# Fitting a nanobody to a DUF2251 protein

The starting design is a 118-residue nanobody, modelled with all three CDR loops against a DUF2251 domain-containing protein from Bacillota.

Target sequence: MMTKNHESKKELNNFLIDAISPDERWLVIFEDDGETGYLYFCSYNSDNQKYKILDHLWIYNQIKPAIQECNFVNIVWSHDSTKVCLVVDGECWGILDIKIKRKLAAPRKENSIKTIERIKWDNGLTRSDGDELRTI

Starting nanobody: QVKLEESGGGLVQAGGSLRLSCAASGRTFSIFAMGWFRQTPGKERELVAAIRWNSGSTHYADSVKGRFTISRDNAKSTVYLQMNSLKPEDTAVYYCAATAYFSDDDYWGPGTQVTVSS

Structure prediction before any mutation:
Amino acid sequence: MMTKNHESKKELNNFLIDAISPDERWLVIFEDDGETGYLYFCSYNSDNQKYKILDHLWIYNQIKPAIQECNFVNIVWSHDSTKVCLVVDGECWGILDIKIKRKLAAPRKENSIKTIERIKWDNGLTRSDGDELRTI
Amino acid sequence: QVKLEESGGGLVQAGGSLRLSCAASGRTFSIFAMGWFRQTPGKERELVAAIRWNSGSTHYADSVKGRFTISRDNAKSTVYLQMNSLKPEDTAVYYCAATAYFSDDDYWGPGTQVTVSS
């Protein structure tokens, strides 16, 4: 389990968003800690609003322009709760495929997930895509 | 550190309404979710309602759905619980609670008594 320590309000206005899967089993958090962008994959308990980090995906280290300057940053789940991606200004910068246990990062300048994100969104990742998702 | 303080509890007749408030101070930017729990003597605390701080998504216990509404005012770092159509079984100490991103610890207010007379 990964733990981050945030010391004060004045250190940085971190960028944090999250999304719970439609089946309420999973939570994904996107964090930019002022330098580095991560997706955190978590189990989620809707009864007590608690979560446990199971794995993470390193998206980028430093990005220009900064994430706060982007027009649109969202975490988008597939309807069946099997796939989730970070969408930044219409581009998929990272995707988790829970069904086949794969994860892939594709930050702006190195985006290997083409603008036709529909292929990986509709069909899912393959076993050769990205890294293994540690816990499912 | 997040500090929570509830207000708005009291005595009310069955069928009546009451509004609870919970003000957060300290590291409020780190809040993931806030909510309300309630407890009667000899029983475990139970979740009543929760709201995710950044998205505003809500969750309710089945026993209060349609009667209670949770809301937030992020500028005031405050969460509200509007309790309508109150029943005697809603009588309890109500606790405000918060969770923070990347923390195992929960933050709790001191609690406020709600008593619903028949």

Numbering runs sequentially along each chain and follows no antibody scheme. In CDR1, Phe32 rests on target Asp18, Leu27, Tyr44 and Tyr51. In CDR2, Ala50 meets target Gln49, Arg52 forms a salt bridge with target Asp18, and His59 hydrogen-bonds to the backbone of target Ser46. In CDR3, Tyr101 and Phe102 cover a patch that includes target Leu16, Ile29, Tyr40 and Ile53, while Asp106 pairs with target Lys50.

Every binding verdict here is computed from predicted structures, and nothing is measured. Each mutant is compared with the parent, the best design so far, and its mutations are kept only if it does better. Mutated positions always belong to the binder.

## 1. Thr99Phe

If Thr99Phe were the only difference from the parent, would binding remain the same?

Prediction: No, it would increase greatly. Thr99 in CDR3 only grazes target Gln49, whereas the phenyl ring lies against both Gln49 and Lys50, probably filling space that threonine leaves open. Binder Leu47 also reaches target Asp47. Although Arg52 loses its salt bridge and Phe102 leaves target Lys4, this mutant becomes the parent.

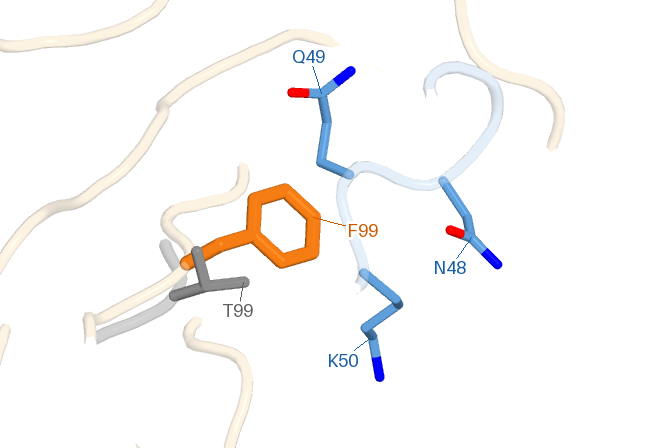
Thr99Phe beside target Asn48, Gln49 and Lys50, with the old side chain gray, the new one orange and target residues blue. Each close-up shows one of several predicted models, with close polar atoms joined by dashes; the text follows the consensus of the predictions, so the two can differ.

## 2. Arg27Gln + Tyr101Asn

What does Arg27Gln + Tyr101Asn mean for binding?

Prediction: Sharply reduced binding, with no reliable pose. Arg27 has no lasting contact, but Tyr101 covers target Leu16, Asp18 and Ile29 and hydrogen-bonds to Asp18. A short, polar asparagine may suit this partly hydrophobic patch poorly, though the two mutations cannot be separated.

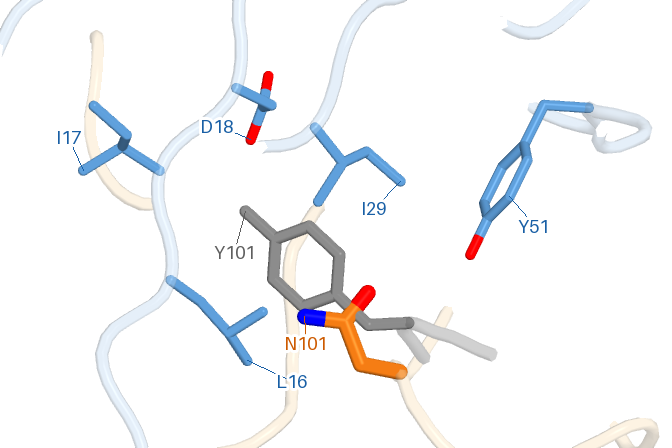
Tyr101Asn, laid onto the parent's pose, with target Leu16, Asp18 and Ile29.

## 3. Arg27Ser + Phe29Asp + Asp106Gln

Is the Arg27Ser + Phe29Asp + Asp106Gln mutant going to bind worse?

Prediction: Yes, far worse, and its placement is uncertain. Asp106Gln removes the charge that pairs with target Lys50, while Phe29Asp puts a charge where a ring brushes target Asn14 and Leu16. Either could be costly. Arg27 has no stable contact to lose.

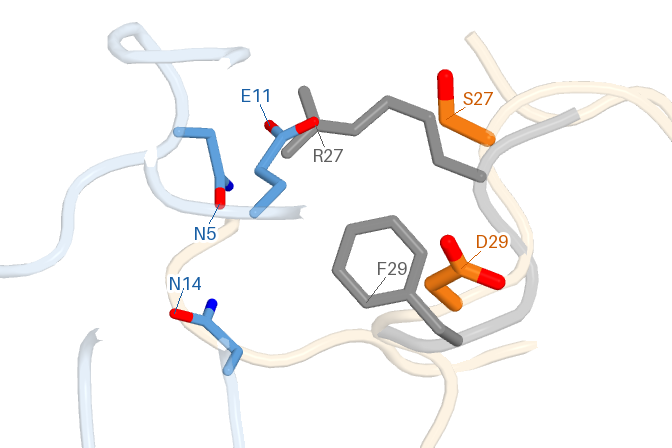
Arg27Ser + Phe29Asp, laid onto the parent's pose, with target Asn5, Glu11 and Asn14.

## 4. Arg27Ile + Phe99Tyr

Does Arg27Ile + Phe99Tyr reduce affinity?

Prediction: Yes, affinity seems to fall steeply. The pose shifts, and Tyr99 sits on target Tyr51 instead of Gln49 and Lys50. Binder Phe32, Leu47 and His59 lose their packing against target Asp18, Asp47 and Ser46, respectively. Position 27 still makes no lasting contact, so the added hydroxyl is the likelier, though unproven, cause.

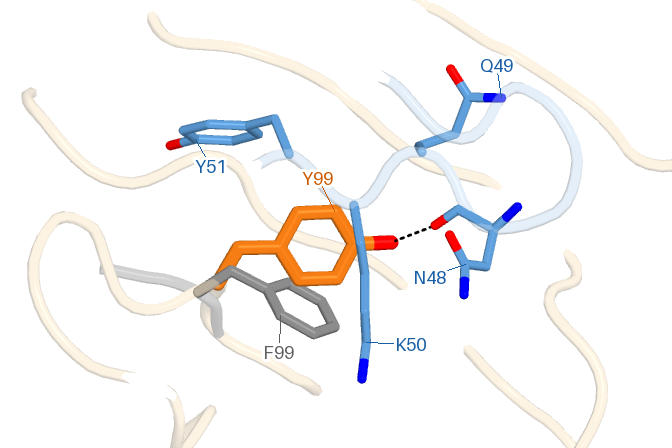
Phe99Tyr with target Gln49, Lys50 and Tyr51, the parent laid onto the new pose.

## 5. Tyr101Phe + Asp104Gly

Does Tyr101Phe + Asp104Gly compromise binding relative to the parent?

Prediction: Yes, it does. Phe101 keeps tyrosine's packing but cannot hydrogen-bond to target Asp18, which now bonds to binder Asn54. Phe102 regains target Lys4, and position 104 only skims target Lys50 either way. Glycine may loosen the loop, but the contacts do not settle the cause.

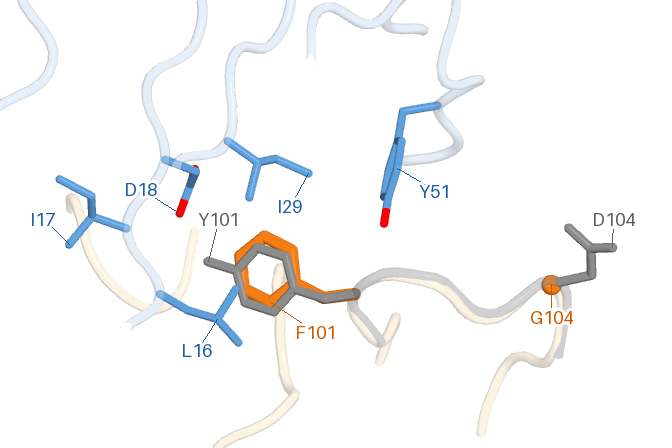
Tyr101Phe + Asp104Gly with target Leu16, Asp18 and Ile29.

## 6. Tyr101Phe + Phe102Tyr

How would Tyr101Phe + Phe102Tyr change the interaction?

Prediction: It would weaken it greatly. Tyr102 gains hydrogen bonds to target Asn14 and Glu31, both rings reach target Met2, and Arg52 recovers its salt bridge. However, position 102 gives up target Ile29, Tyr40 and Ile53 and its backbone hydrogen bond to Tyr51, while binder Phe32 loses most of its packing. The new contacts apparently cannot replace that largely hydrophobic seat.

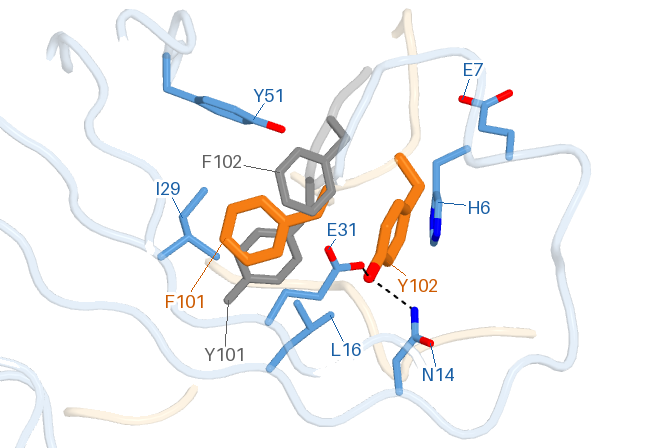
Tyr101Phe + Phe102Tyr with target Asn14, Leu16, Glu31 and Tyr51.

## 7. Phe99Leu

With Phe99Leu as the only change, would binding stay the same?

Prediction: No, it would decrease. Leucine keeps target Gln49 but loses Lys50, and binder Leu47 parts from target Asp47. Hydrophobicity alone seems insufficient here, and the reach of the flat ring probably matters.

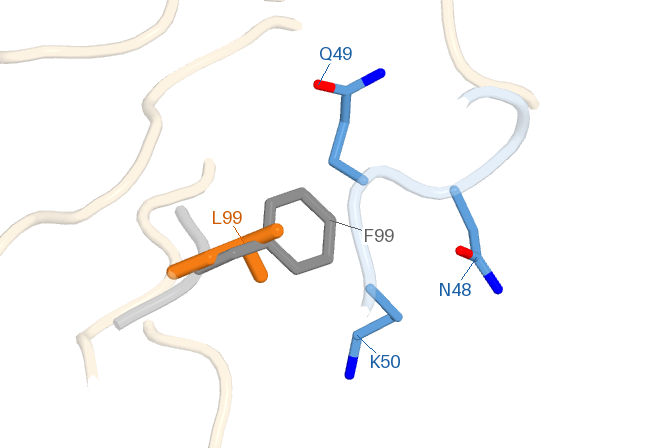
Phe99Leu with target Asn48, Gln49 and Lys50.

## 8. Phe32Val + Tyr101Arg + Phe102Gly

What is the consequence of Phe32Val + Tyr101Arg + Phe102Gly?

Prediction: Greatly reduced binding, without a convincing pose. In the parent, these rings cover target Leu16, Leu27, Ile29, Tyr51 and their neighbours. Shrinking one, replacing another with a charge and deleting the third plausibly strips away that cover, though no single mutation can be blamed.

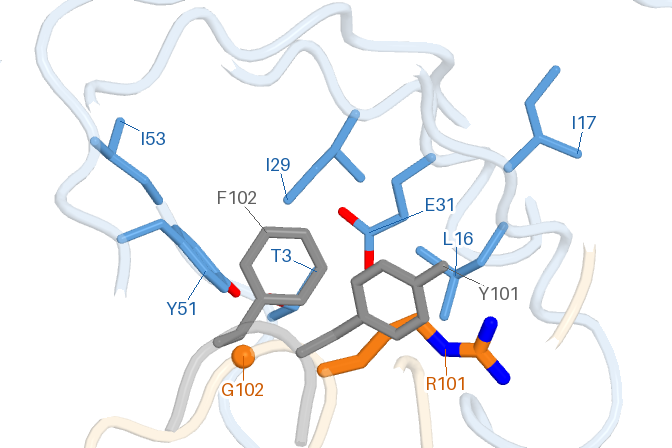
Tyr101Arg + Phe102Gly, laid onto the parent's pose, with target Leu16, Ile29, Tyr51 and Ile53.

## 9. Phe29Ser + Tyr101Leu

Will the Phe29Ser + Tyr101Leu mutant bind worse?

Prediction: No, better. Leu101 gives up target Leu16 and the hydrogen bond to Asp18, settling against Asp18, Ile29 and Tyr51. Ser29 drops the faint contacts of Phe29. Binder Asn54 now hydrogen-bonds to target Asp18 and binder Arg52 pairs with target Glu24, while Phe32 loses target Asp18 and Leu27 and Phe99 loses target Lys50. Position 101 evidently can do without a ring or hydroxyl, although the gain may come from either mutation. Both enter the parent.

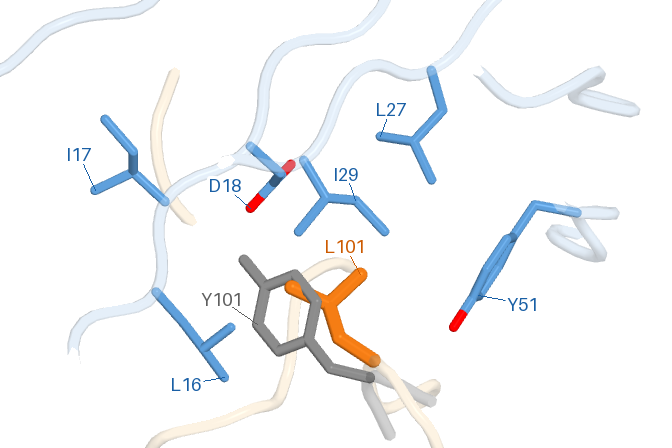
Tyr101Leu with target Leu16, Asp18, Ile29 and Tyr51.

## 10. Ala100Thr

Does Ala100Thr lower affinity for the target?

Prediction: Yes, affinity seems to decrease. Alanine and the bulkier, branched threonine both just brush target Tyr51, so the contacts leave this loss unexplained.

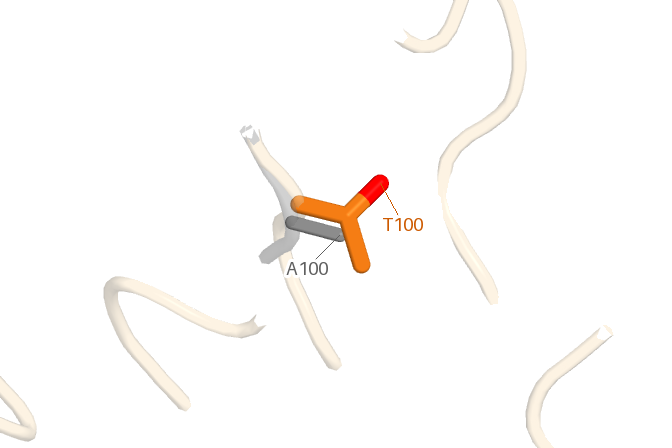
Ala100Thr, with no target residue close enough to be drawn.

## 11. Ala50Gln

Does Ala50Gln compromise the parent's binding?

Prediction: Yes, severely, and no dependable pose emerges. The methyl group of Ala50 sits directly against target Gln49, so there is probably too little room for a longer, polar side chain.

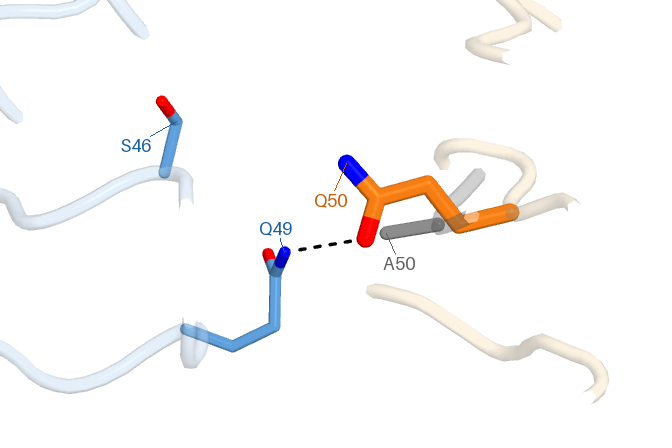
Ala50Gln with target Ser46 and Gln49.

## 12. Ser29Asp + Phe32Val

How would Ser29Asp + Phe32Val alter the interaction?

Prediction: It would weaken it sharply, leaving the pose unresolved. Ser29 has no regular partner, whereas Phe32 leans on target Tyr44 and Tyr51. Valine may be too short to reach them, though the new charge at 29 could also contribute.

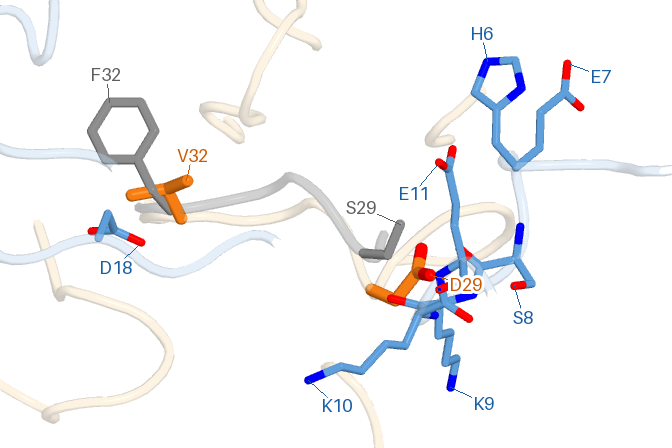
Ser29Asp + Phe32Val, laid onto the parent's pose, with target His6 through Glu11 and Asp18.

## 13. Ser29Phe + Phe99Thr + Ala100Val

If only Ser29Phe + Phe99Thr + Ala100Val set a mutant apart from the parent, would binding be unchanged?

Prediction: No, it would drop greatly, and the nanobody cannot be placed reliably. Phe99Thr takes the ring off target Gln49, undoing an earlier gain, and is a likely contributor. The added bulk at 29, which has no stable contact, and at 100, beside target Tyr51, cannot be judged separately.

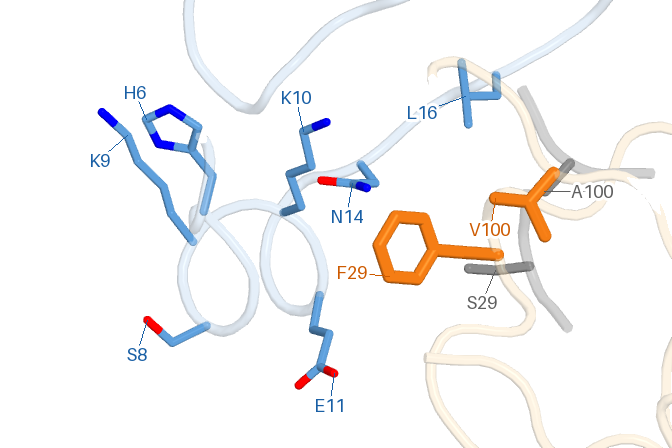
Ser29Phe + Ala100Val with target His6, Glu11, Asn14 and Leu16.

## 14. Phe99Asp

What does Phe99Asp do to binding?

Prediction: Binding is greatly reduced, with no trustworthy pose. A short carboxylate replaces the ring lying on target Gln49. It offers little packing surface and is costly to take out of water, which probably explains the loss.

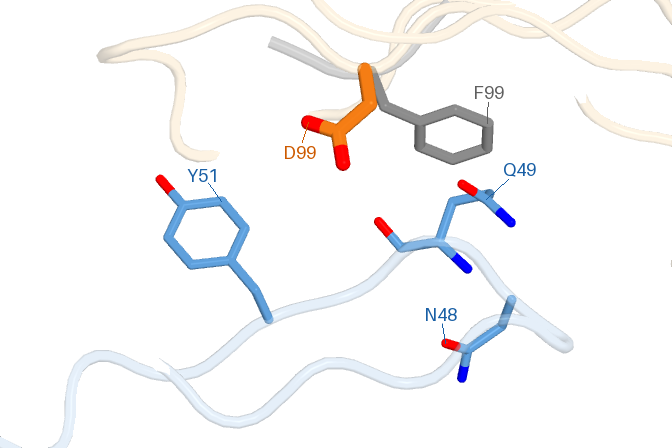
Phe99Asp, laid onto the parent's pose, with target Asn48, Gln49 and Tyr51.

## 15. Phe32Leu + Ala100Thr + Asp104Asn

Is the Phe32Leu + Ala100Thr + Asp104Asn mutant going to bind worse?

Prediction: No, better. In a shifted pose, Leu32 keeps target Tyr51 and trades Tyr44 for Leu16 and Ile29. Thr100 gains a backbone hydrogen bond to target Tyr51, and position 104 remains without a steady partner. Arg52 moves from target Glu24 to Asp18 and Gln49. Asn54 exchanges its hydrogen bond to target Asp18 for packing on Ile17, and His59 loses one to target Asp47.

Ala100Thr alone is unfavourable, so its effect may depend on its companions, or they may simply outweigh it. All three mutations pass into the parent.

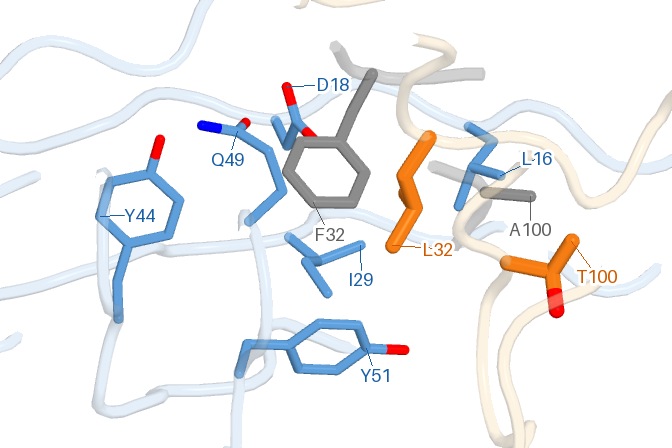
Phe32Leu + Ala100Thr with target Leu16, Ile29, Tyr44 and Tyr51.

## 16. Phe99Leu + Phe102Leu

Does Phe99Leu + Phe102Leu reduce affinity?

Prediction: Yes, affinity seems to drop a long way. Position 99 moves from target Gln49 to Tyr51. Leu102 loses target Tyr40, Ile53 and the backbone hydrogen bond to Tyr51, which it now scarcely reaches. Leu101 picks up target Leu16, but that apparently cannot make up for the two rings.

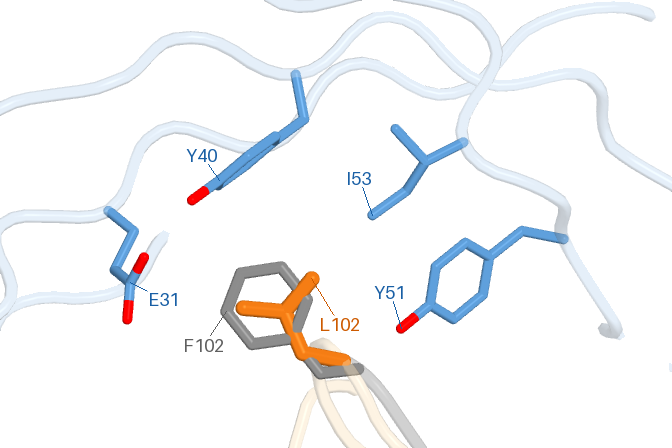
Phe102Leu with target Glu31, Tyr40, Tyr51 and Ile53.

## 17. Leu32Ile

Does Leu32Ile compromise binding relative to the parent?

Prediction: Yes, it does. Isoleucine keeps target Leu16 and Tyr51 but loses Ile29. The two side chains are isomers, so shape is the likely reason: branching next to the backbone seems to fit this spot less well.

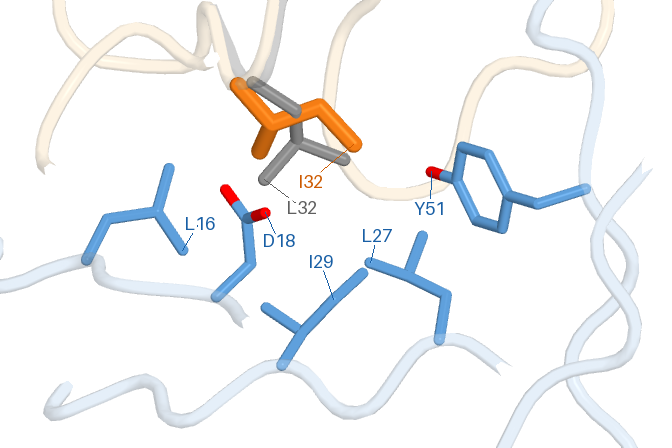
Leu32Ile with target Leu16, Ile29 and Tyr51.

## 18. Ser30Arg

How would Ser30Arg change the interaction?

Prediction: It likely wouldn't change it. Ser30 just grazes target Leu16, while arginine extends to a salt bridge with target Glu31. The cost of ordering a long side chain and pulling charges from water may cancel the benefit. The parent keeps serine.

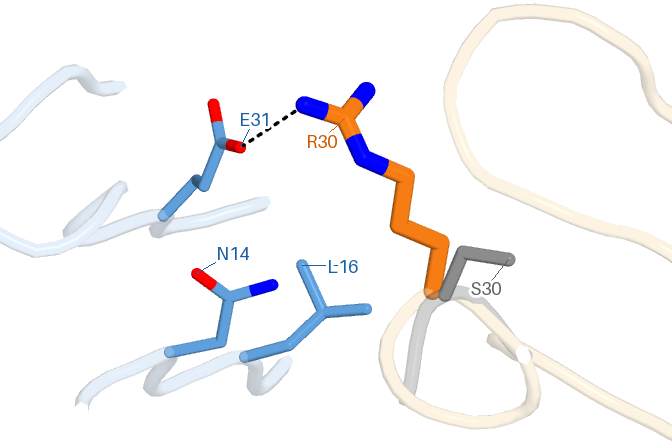
Ser30Arg with target Asn14, Leu16 and Glu31.

## What this target wants from a binder

The best design carries Phe29Ser + Phe32Leu + Thr99Phe + Ala100Thr + Tyr101Leu + Asp104Asn. It is predicted to bind far better than the start, with a confidently modelled interface.

Final sequence: QVKLEESGGGLVQAGGSLRLSCAASGRTSSILAMGWFRQTPGKERELVAAIRWNSGSTHYADSVKGRFTISRDNAKSTVYLQMNSLKPEDTAVYYCAAFTLFSNDDYWGPGTQVTVSS

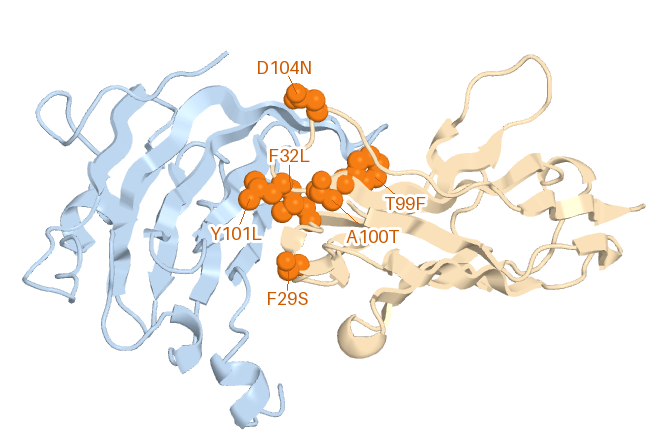
The whole final complex, with the target pale blue, the binder pale orange and side chains that differ from the start as orange spheres.

The predictions favor well-fitted hydrophobic cover for the target's strands. Leu32 lies on target Leu16, Ile29 and Tyr51; Leu101 on target Ile29, Glu31 and Tyr40; and Phe102 on target Tyr40 and Ile53. The clearest preference is for phenylalanine at 99, against target Gln49, where it outperforms threonine, leucine and aspartate in single changes.

Polar contacts surround this core. Thr100 and Phe102 make backbone hydrogen bonds to target Tyr51, Arg52 pairs with target Asp18, Asp106 with target Lys50, and His59 bonds to target Ser46. Framework Phe37 and Leu47 rest on the target's loop at Asn48 and Asp47.

The predictions also favor keeping alanine at 50 and avoiding side chains that branch next to the backbone at 32. Less certainly, since these mutations come only in combinations, they argue against tyrosine at 99 or 102, smaller residues at 102, and asparagine, arginine or phenylalanine at 101. An extra hydrogen bond or salt bridge does not guarantee a gain, and seems a poor trade when it displaces the packed core.